# Mutating a minibinder against a DUF2158 protein

The starting design was an 87-residue minibinder that sat with its first helix across the strands of its target, a DUF2158 domain-containing protein from Sphingomonadaceae. Every structure and binding outcome described here was predicted by a model rather than measured.

Target sequence: MAQVEVFDEEDAREPLFVGEFGFLPRAGESLSIEVDGAFSYYRVTEVWFRHDEESDAFQPCLRVELED

Starting binder: NVRLRVPVSPAQPNRMSPRFILKVFKHRAAKRGIELSKEDVERMVDVADRLIARAGEEPLVRTLELAGRRIVIVVQGDVLTVYVEEQ

Folding the sequences together gives this model.
Amino acid sequence: MAQVEVFDEEDAREPLFVGEFGFLPRAGESLSIEVDGAFSYYRVTEVWFRHDEESDAFQPCLRVELED
Amino acid sequence: NVRLRVPVSPAQPNRMSPRFILKVFKHRAAKRGIELSKEDVERMVDVADRLIARAGEEPLVRTLELAGRRIVIVVQGDVLTVYVEEQ
């Protein structure tokens, strides 16, 4: 499993959070996250890989939009 | 009314950051008619970060005046609580 950086804004320099994913979702799919006993839902809008020059690996990244 | 109480991690970037939680709070507050701006979220994050830096067994409490409401932020140990104070 890989750690995936999740972003909520186009210009964000830091992820909203980092999570472990068994498989990367595709654009259009949803994330359901329980926060204090209630679910918050995010729609995946983009999926990409960012090259890490230091490790020469590709970091998986998601962009999401918060919805209900 | 509008309240969140969750464990948070002080390290960045991380899975349960104060910023993530406070953005969720903004969204849930909006559903109750309380419109917090992006700047309001940044003020709450700044306060939460400062309290987390001093966190221990005693609860640390700060109240902010945002969007015409009183927002209370409490940090105790590794737990962040944020809520709209009832009038």

From that helix, Phe20 nestled among the target's Leu16, Phe17, Ile33, Val35 and Tyr42, while Val24 met target Val35 and His27 met target Leu66. Binder Arg28 hydrogen-bonded to the target's Ser40 and the backbone of its Val35 and Ala38. The binder's first strand lay against target Asp36, and binder Lys23 formed salt bridges with target Asp8 and Glu9.

Each mutant was built on, and compared with, the best binder so far, called the reference.

## Leu4 to Phe

With Leu4 changed to Phe, the modelled interface deteriorated. On the first strand, leucine had only grazed target Val35 and Asp36. A bulkier ring may have fitted poorly, but the mutant could not be placed reliably enough to tell.

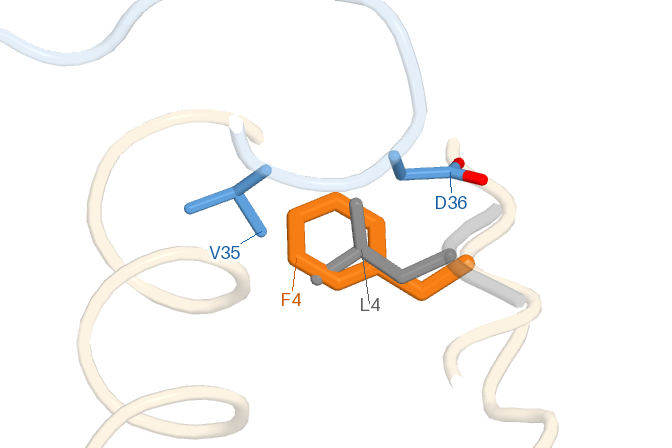
Leu4 to Phe beside target Val35 and Asp36, with the old side chain gray, the new one orange and target residues blue. Throughout, dashed lines are the polar contacts of just the one model drawn; the text follows the consensus of the predictions, so the two can differ.

## Val6 to Leu, Phe20 to Leu

Mutating both Val6 and Phe20 to Leu made the modelled interface deteriorate. Val6 had rested on target Asp36, and Phe20 had filled the hydrophobic patch. No dependable arrangement emerged; losing the broad aromatic ring was a plausible, though unisolated, cause.

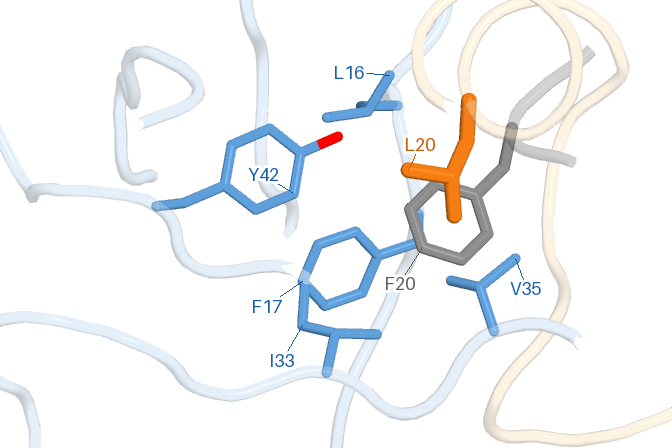
Phe20 to Leu among target Leu16, Phe17, Ile33, Val35 and Tyr42.

## His27 to Phe

His27 to Phe left the modelled interface about the same and was not kept. The new ring still lay on target Leu66 and also reached target Asp68, suggesting that histidine's polar atoms mattered little here.

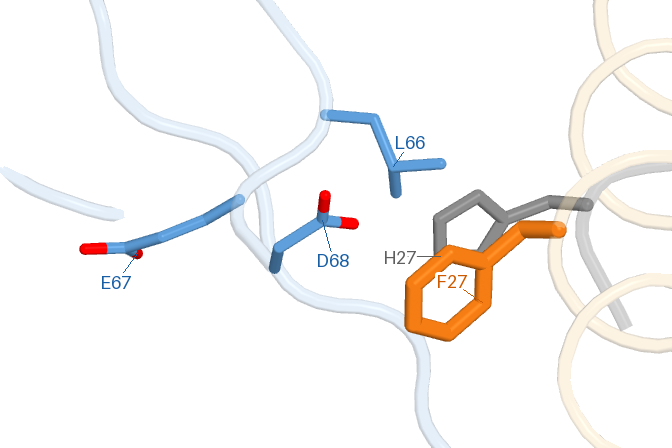
His27 to Phe near target Leu66, Glu67 and Asp68.

## Asn14 to Glu, Val24 to Met, Lys31 to Glu

The modelled interface deteriorated under Asn14 to Glu, Val24 to Met and Lys31 to Glu. The binder's position became uncertain. Methionine may have crowded target Val35, or the acidic target may have repelled the glutamates, particularly where Lys31 had skimmed target Asp68.

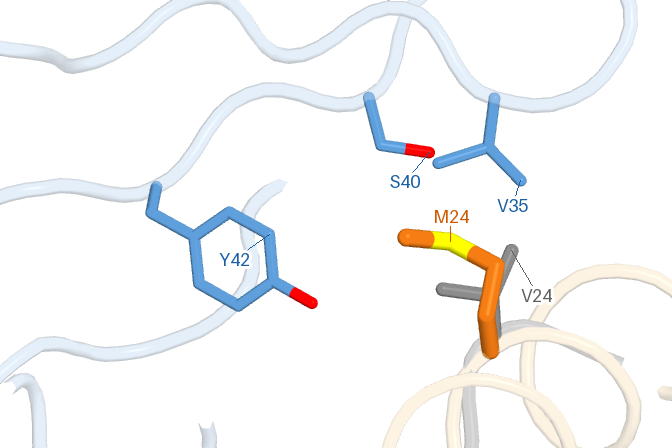
Val24 to Met beside target Val35, Ser40 and Tyr42.

## Asn14 to Ile, Phe20 to Thr, His27 to Lys

Combining Asn14 to Ile, Phe20 to Thr and His27 to Lys caused the modelled interface to deteriorate, with no trustworthy placement. Small, polar threonine probably could not cover the patch beneath Phe20, although its companions could have contributed.

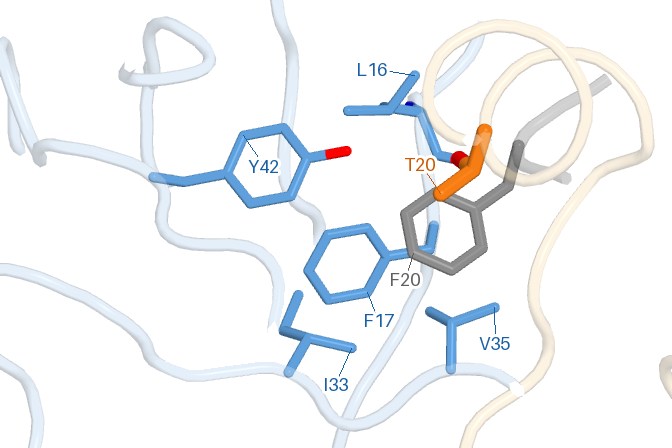
Phe20 to Thr among target Leu16, Phe17, Ile33, Val35 and Tyr42.

## Arg15 to Gln

After Arg15 to Gln, the modelled interface held level. This loop arginine had only brushed target Gln3, Phe17 and Val18, so there was apparently little to lose; glutamine still brushed target Phe17. The starting design remained the reference.

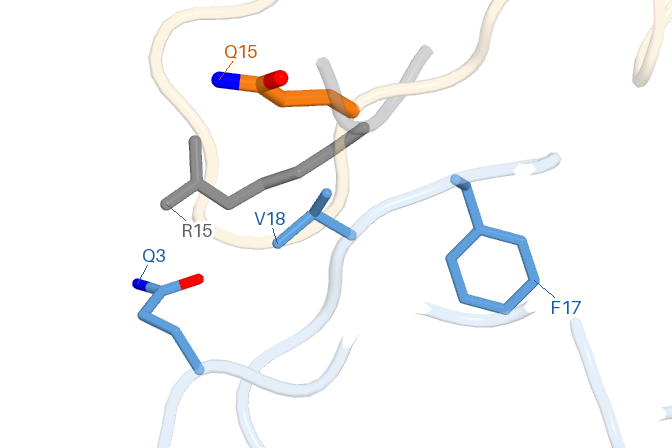
Arg15 to Gln near target Gln3, Phe17 and Val18.

## Glu35 to Asp, Glu42 to Asp, Asp49 to Arg

With Glu35 to Asp, Glu42 to Asp and Asp49 to Arg, the modelled interface improved, and this mutant became the reference. None of these positions had steadily touched the target, but Arg49, on the second helix, now formed a salt bridge with target Glu14. Binder Arg15 also paired backbones with target Val18, and binder Met16 settled on target Val35. The charge reversal was the likeliest cause, though it was not tested alone.

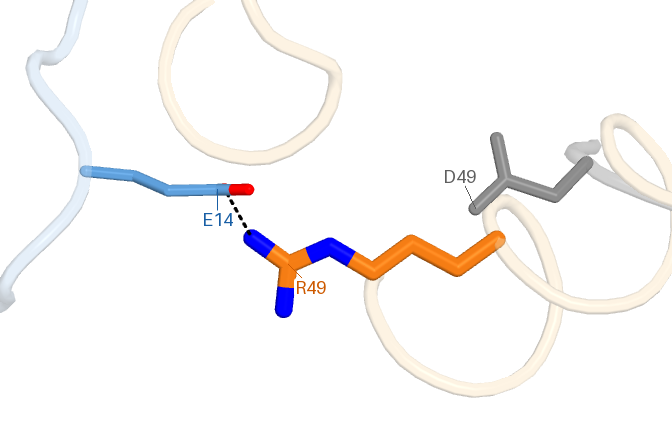
Asp49 to Arg beside target Glu14.

## Ala11 to Lys, Arg49 to Glu

Ala11 to Lys with Arg49 to Glu made the modelled interface deteriorate. Position 11 had no lasting contact either way. Glu49 lost the bridge to target Glu14, and binder Arg15 released target Val18, consistent with positive charge at 49 steadying the arrangement.

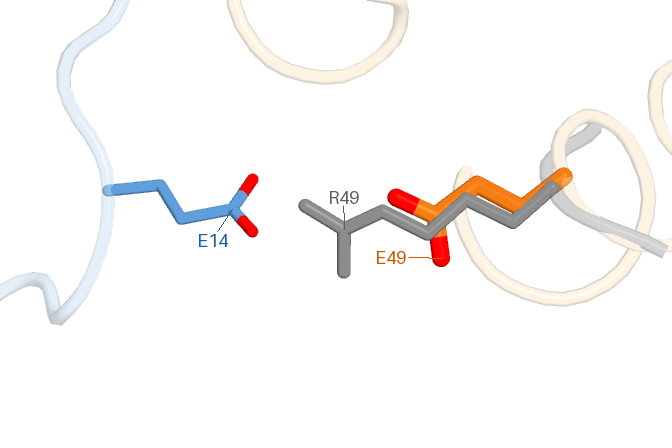
Arg49 to Glu with target Glu14.

## Lys23 to Arg

When Lys23 was mutated to Arg, the modelled interface deteriorated. In the reference, this first-helix lysine bridged target Asp8 and Glu10; arginine kept both and added target Glu9. Binder Arg15, however, stopped packing against target Val18, so the extra bridge may have come at a cost elsewhere.

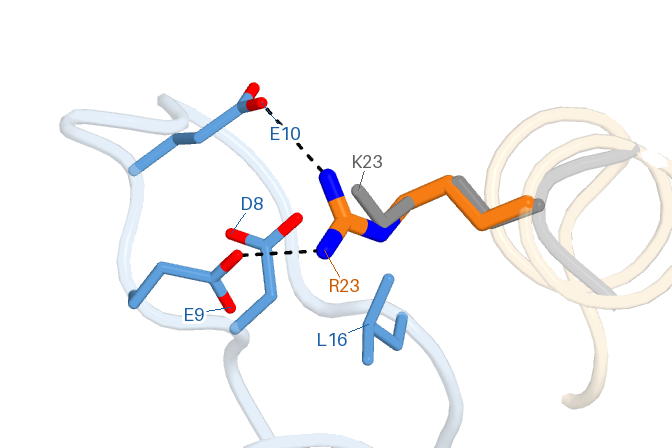
Lys23 to Arg near target Asp8, Glu9, Glu10 and Leu16.

## Pro13 to Phe, Asn14 to Thr

The modelled interface scarcely changed with Pro13 to Phe and Asn14 to Thr, and neither was kept. Both loop positions gave up target Glu20 for glancing contact with target Val18 and Gly19, suggesting that the old contacts were dispensable.

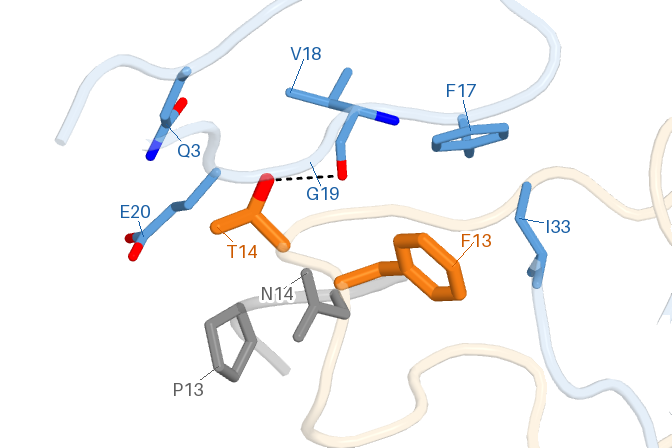
Pro13 to Phe and Asn14 to Thr near target Val18, Gly19 and Glu20, with the old binder laid onto the new pose.

## Phe20 to Tyr, Arg49 to His

Under Phe20 to Tyr and Arg49 to His, the modelled interface deteriorated sharply, leaving no credible pose. Tyrosine may have forced a hydroxyl into the hydrophobic patch, while mostly neutral histidine would be a poor partner for target Glu14. The two effects could not be separated.

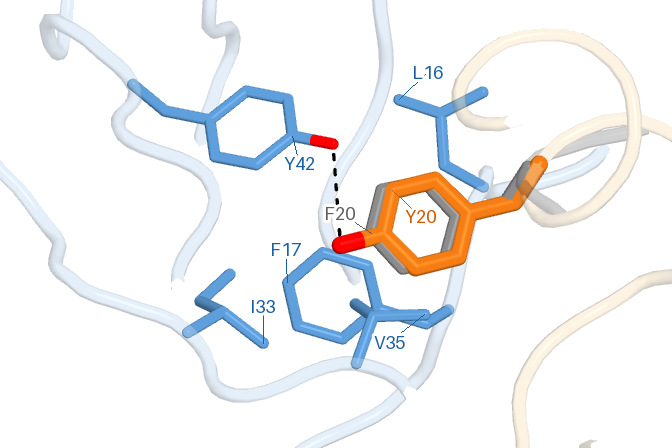
Phe20 to Tyr among target Leu16, Phe17, Ile33, Val35 and Tyr42.

## Arg15 to Glu, Arg19 to Met, Arg49 to Phe

This mutant carried Arg15 to Glu, Arg19 to Met and Arg49 to Phe, and its modelled interface deteriorated. Position 15 lost target Val18, and position 49 lost target Glu14. On the first helix, Met19 leaned on target Leu16 where arginine had bridged target Asp8 and Glu10. Nonpolar contact apparently could not compensate along this acidic loop.

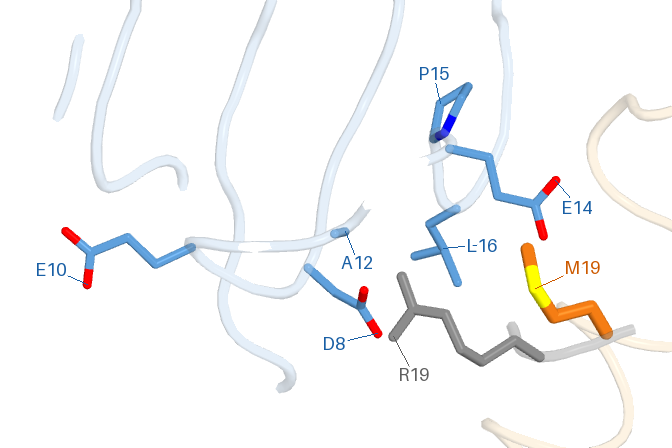
Arg19 to Met near target Asp8, Glu10, Glu14 and Leu16.

## His27 to Gln, Arg49 to Lys

His27 to Gln and Arg49 to Lys left the modelled interface much as it was, so the reference stood. Glutamine still rested on target Leu66, and lysine still bridged target Glu14, suggesting that either positive side chain could serve at 49.

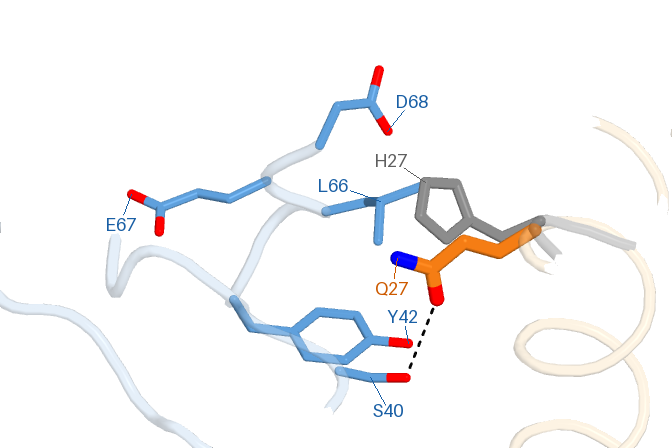
His27 to Gln near target Tyr42, Leu66 and Asp68.

## Leu4 to Tyr, Asn14 to Lys, Arg15 to Met

Together, Leu4 to Tyr, Asn14 to Lys and Arg15 to Met made the modelled interface deteriorate severely. The old residues had engaged target Asp36, Glu20 and Val18 respectively; the mutant found no settled position. An aromatic residue at 4 was again suspect, though not isolated here.

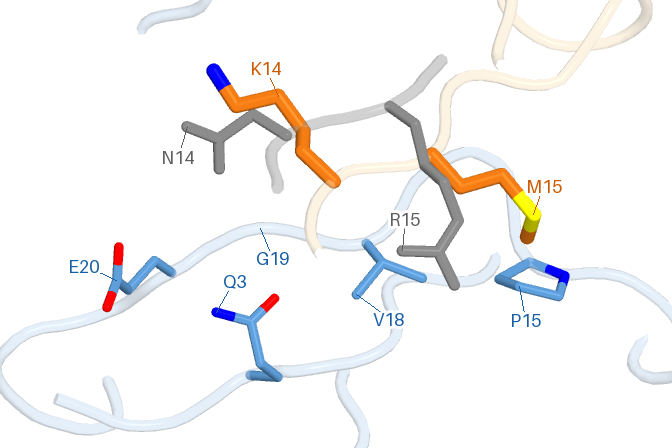
Arg15 to Met and Asn14 to Lys near target Gln3, Val18 and Glu20.

## Ala67 to Gly

Changing Ala67 to Gly made no real difference to the modelled interface and was not carried forward. Neither residue at this loop position steadily reached the target.

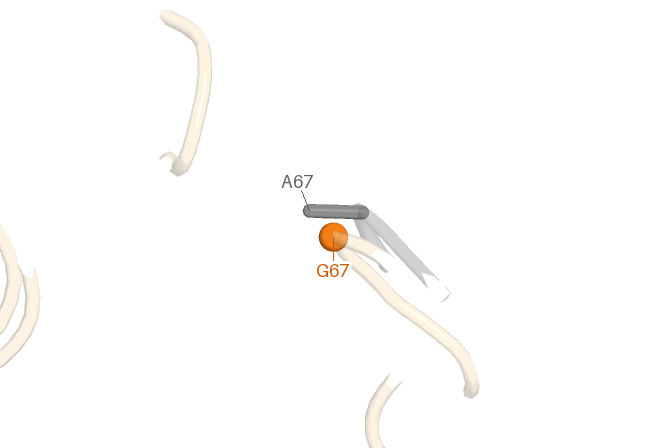
Ala67 to Gly, with no target residue close enough to draw.

## Asn14 to Ile, Met16 to Tyr, Ile21 to Val

With Asn14 to Ile, Met16 to Tyr and Ile21 to Val, the modelled interface deteriorated. Ile14 and Tyr16 both leaned on target Phe17, while position 21 stayed out of contact. Binder positions 16 and 24 lost target Val35, and binder Phe20 lost target Ile33. Bulky tyrosine may have disturbed the central packing, or the smaller valine may have shifted the helix.

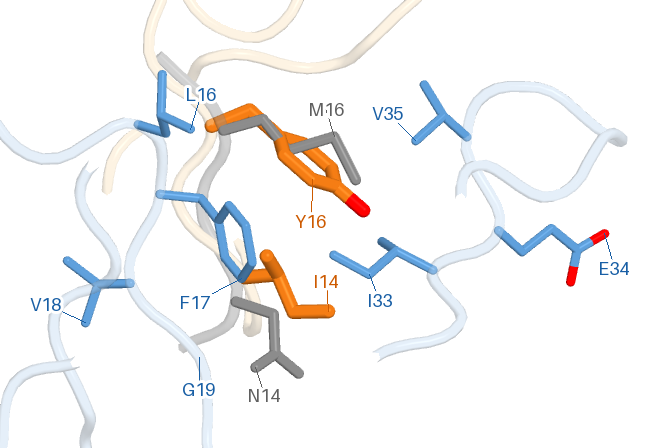
Met16 to Tyr and Asn14 to Ile near target Phe17, Ile33 and Val35.

## Asn14 to Ile

Asn14 to Ile alone improved the modelled interface and entered the reference. A hydrogen bond to the backbone of target Glu20 gave way to packing against target Phe17 and Ile33, and binder Met16 also reached that Ile33. Isoleucine apparently extended the hydrophobic contact, implicating the other two mutations in the preceding mutant.

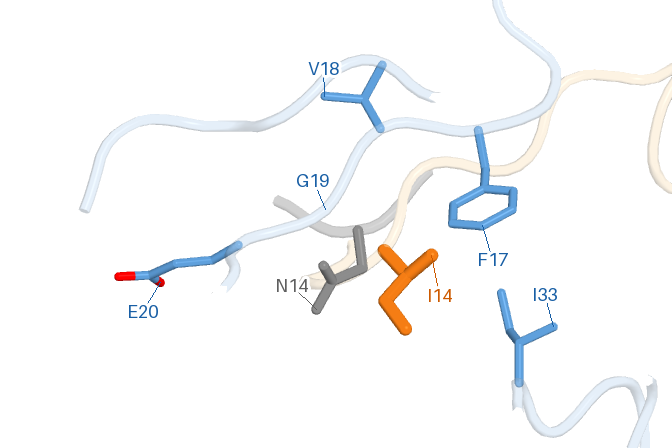
Asn14 to Ile near target Phe17, Glu20 and Ile33.

## Val2 to Leu, Asp78 to Tyr

After Val2 to Leu and Asp78 to Tyr, the modelled interface improved, and both were kept. Neither loop position touched the target steadily, before or after. Binder Leu4 regained contact with target Asp36, but the contacts did not really explain the result.

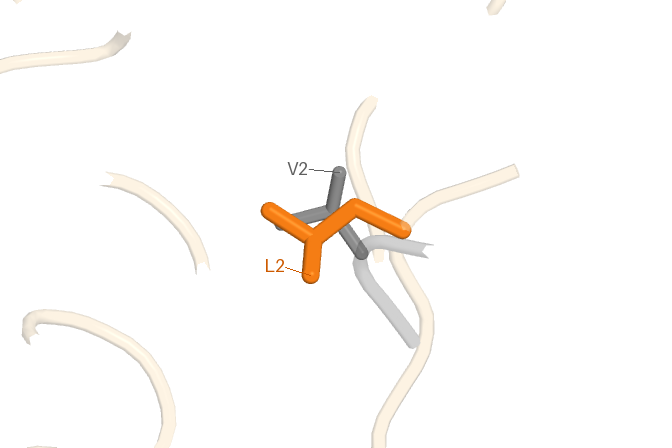
Val2 to Leu, with no target residue close enough to draw.

## Arg15 to Val, Arg28 to Leu, Arg49 to Tyr

Arg15 to Val, Arg28 to Leu and Arg49 to Tyr made the modelled interface deteriorate steeply. Val15 lost hydrogen bonds to target Gln3 and Val18, and Tyr49 merely grazed target Glu14. Leu28 rested on target Ala38, but its side chain could not donate arginine's hydrogen bonds. These polar losses probably added up.

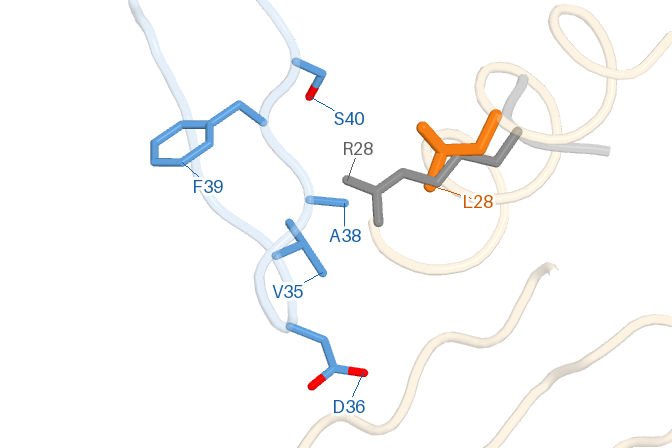
Arg28 to Leu near target Val35, Ala38 and Ser40.

## The resulting design and what the target wants

The best design carried Val2 to Leu, Asn14 to Ile, Glu35 to Asp, Glu42 to Asp, Asp49 to Arg and Asp78 to Tyr. Its modelled interface had improved greatly over the start and was predicted with confidence.

Final binder: NLRLRVPVSPAQPIRMSPRFILKVFKHRAAKRGIDLSKEDVDRMVDVARRLIARAGEEPLVRTLELAGRRIVIVVQGYVLTVYVEEQ

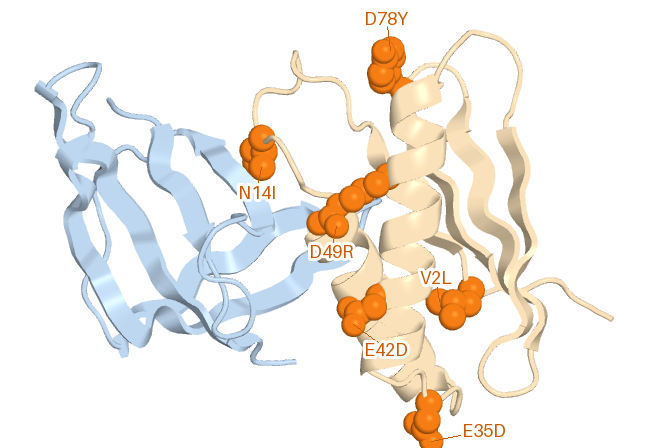
The final complex, with the target pale blue, the binder pale orange and side chains that differ from the start as orange spheres.

The predictions favored a hydrophobic centre: binder Phe20, flanked by Ile14, Met16 and Val24, over the target's Leu16, Phe17, Ile33, Val35 and Tyr42. Facing the target's acidic loop, they favored positive charge from Arg19, Lys23 and either Arg or Lys at 49. Binder Arg28 and the backbone at 5, 15 and 17 supplied hydrogen bonds, while position 27 accepted His, Phe or Gln.

They argued against aromatic residues at binder position 4 and arginine at 23. Replacing Phe20, Met16 or Val24, or removing the charge at 19, 28 or 49, also looked best avoided, although those changes were only ever tested alongside other mutations.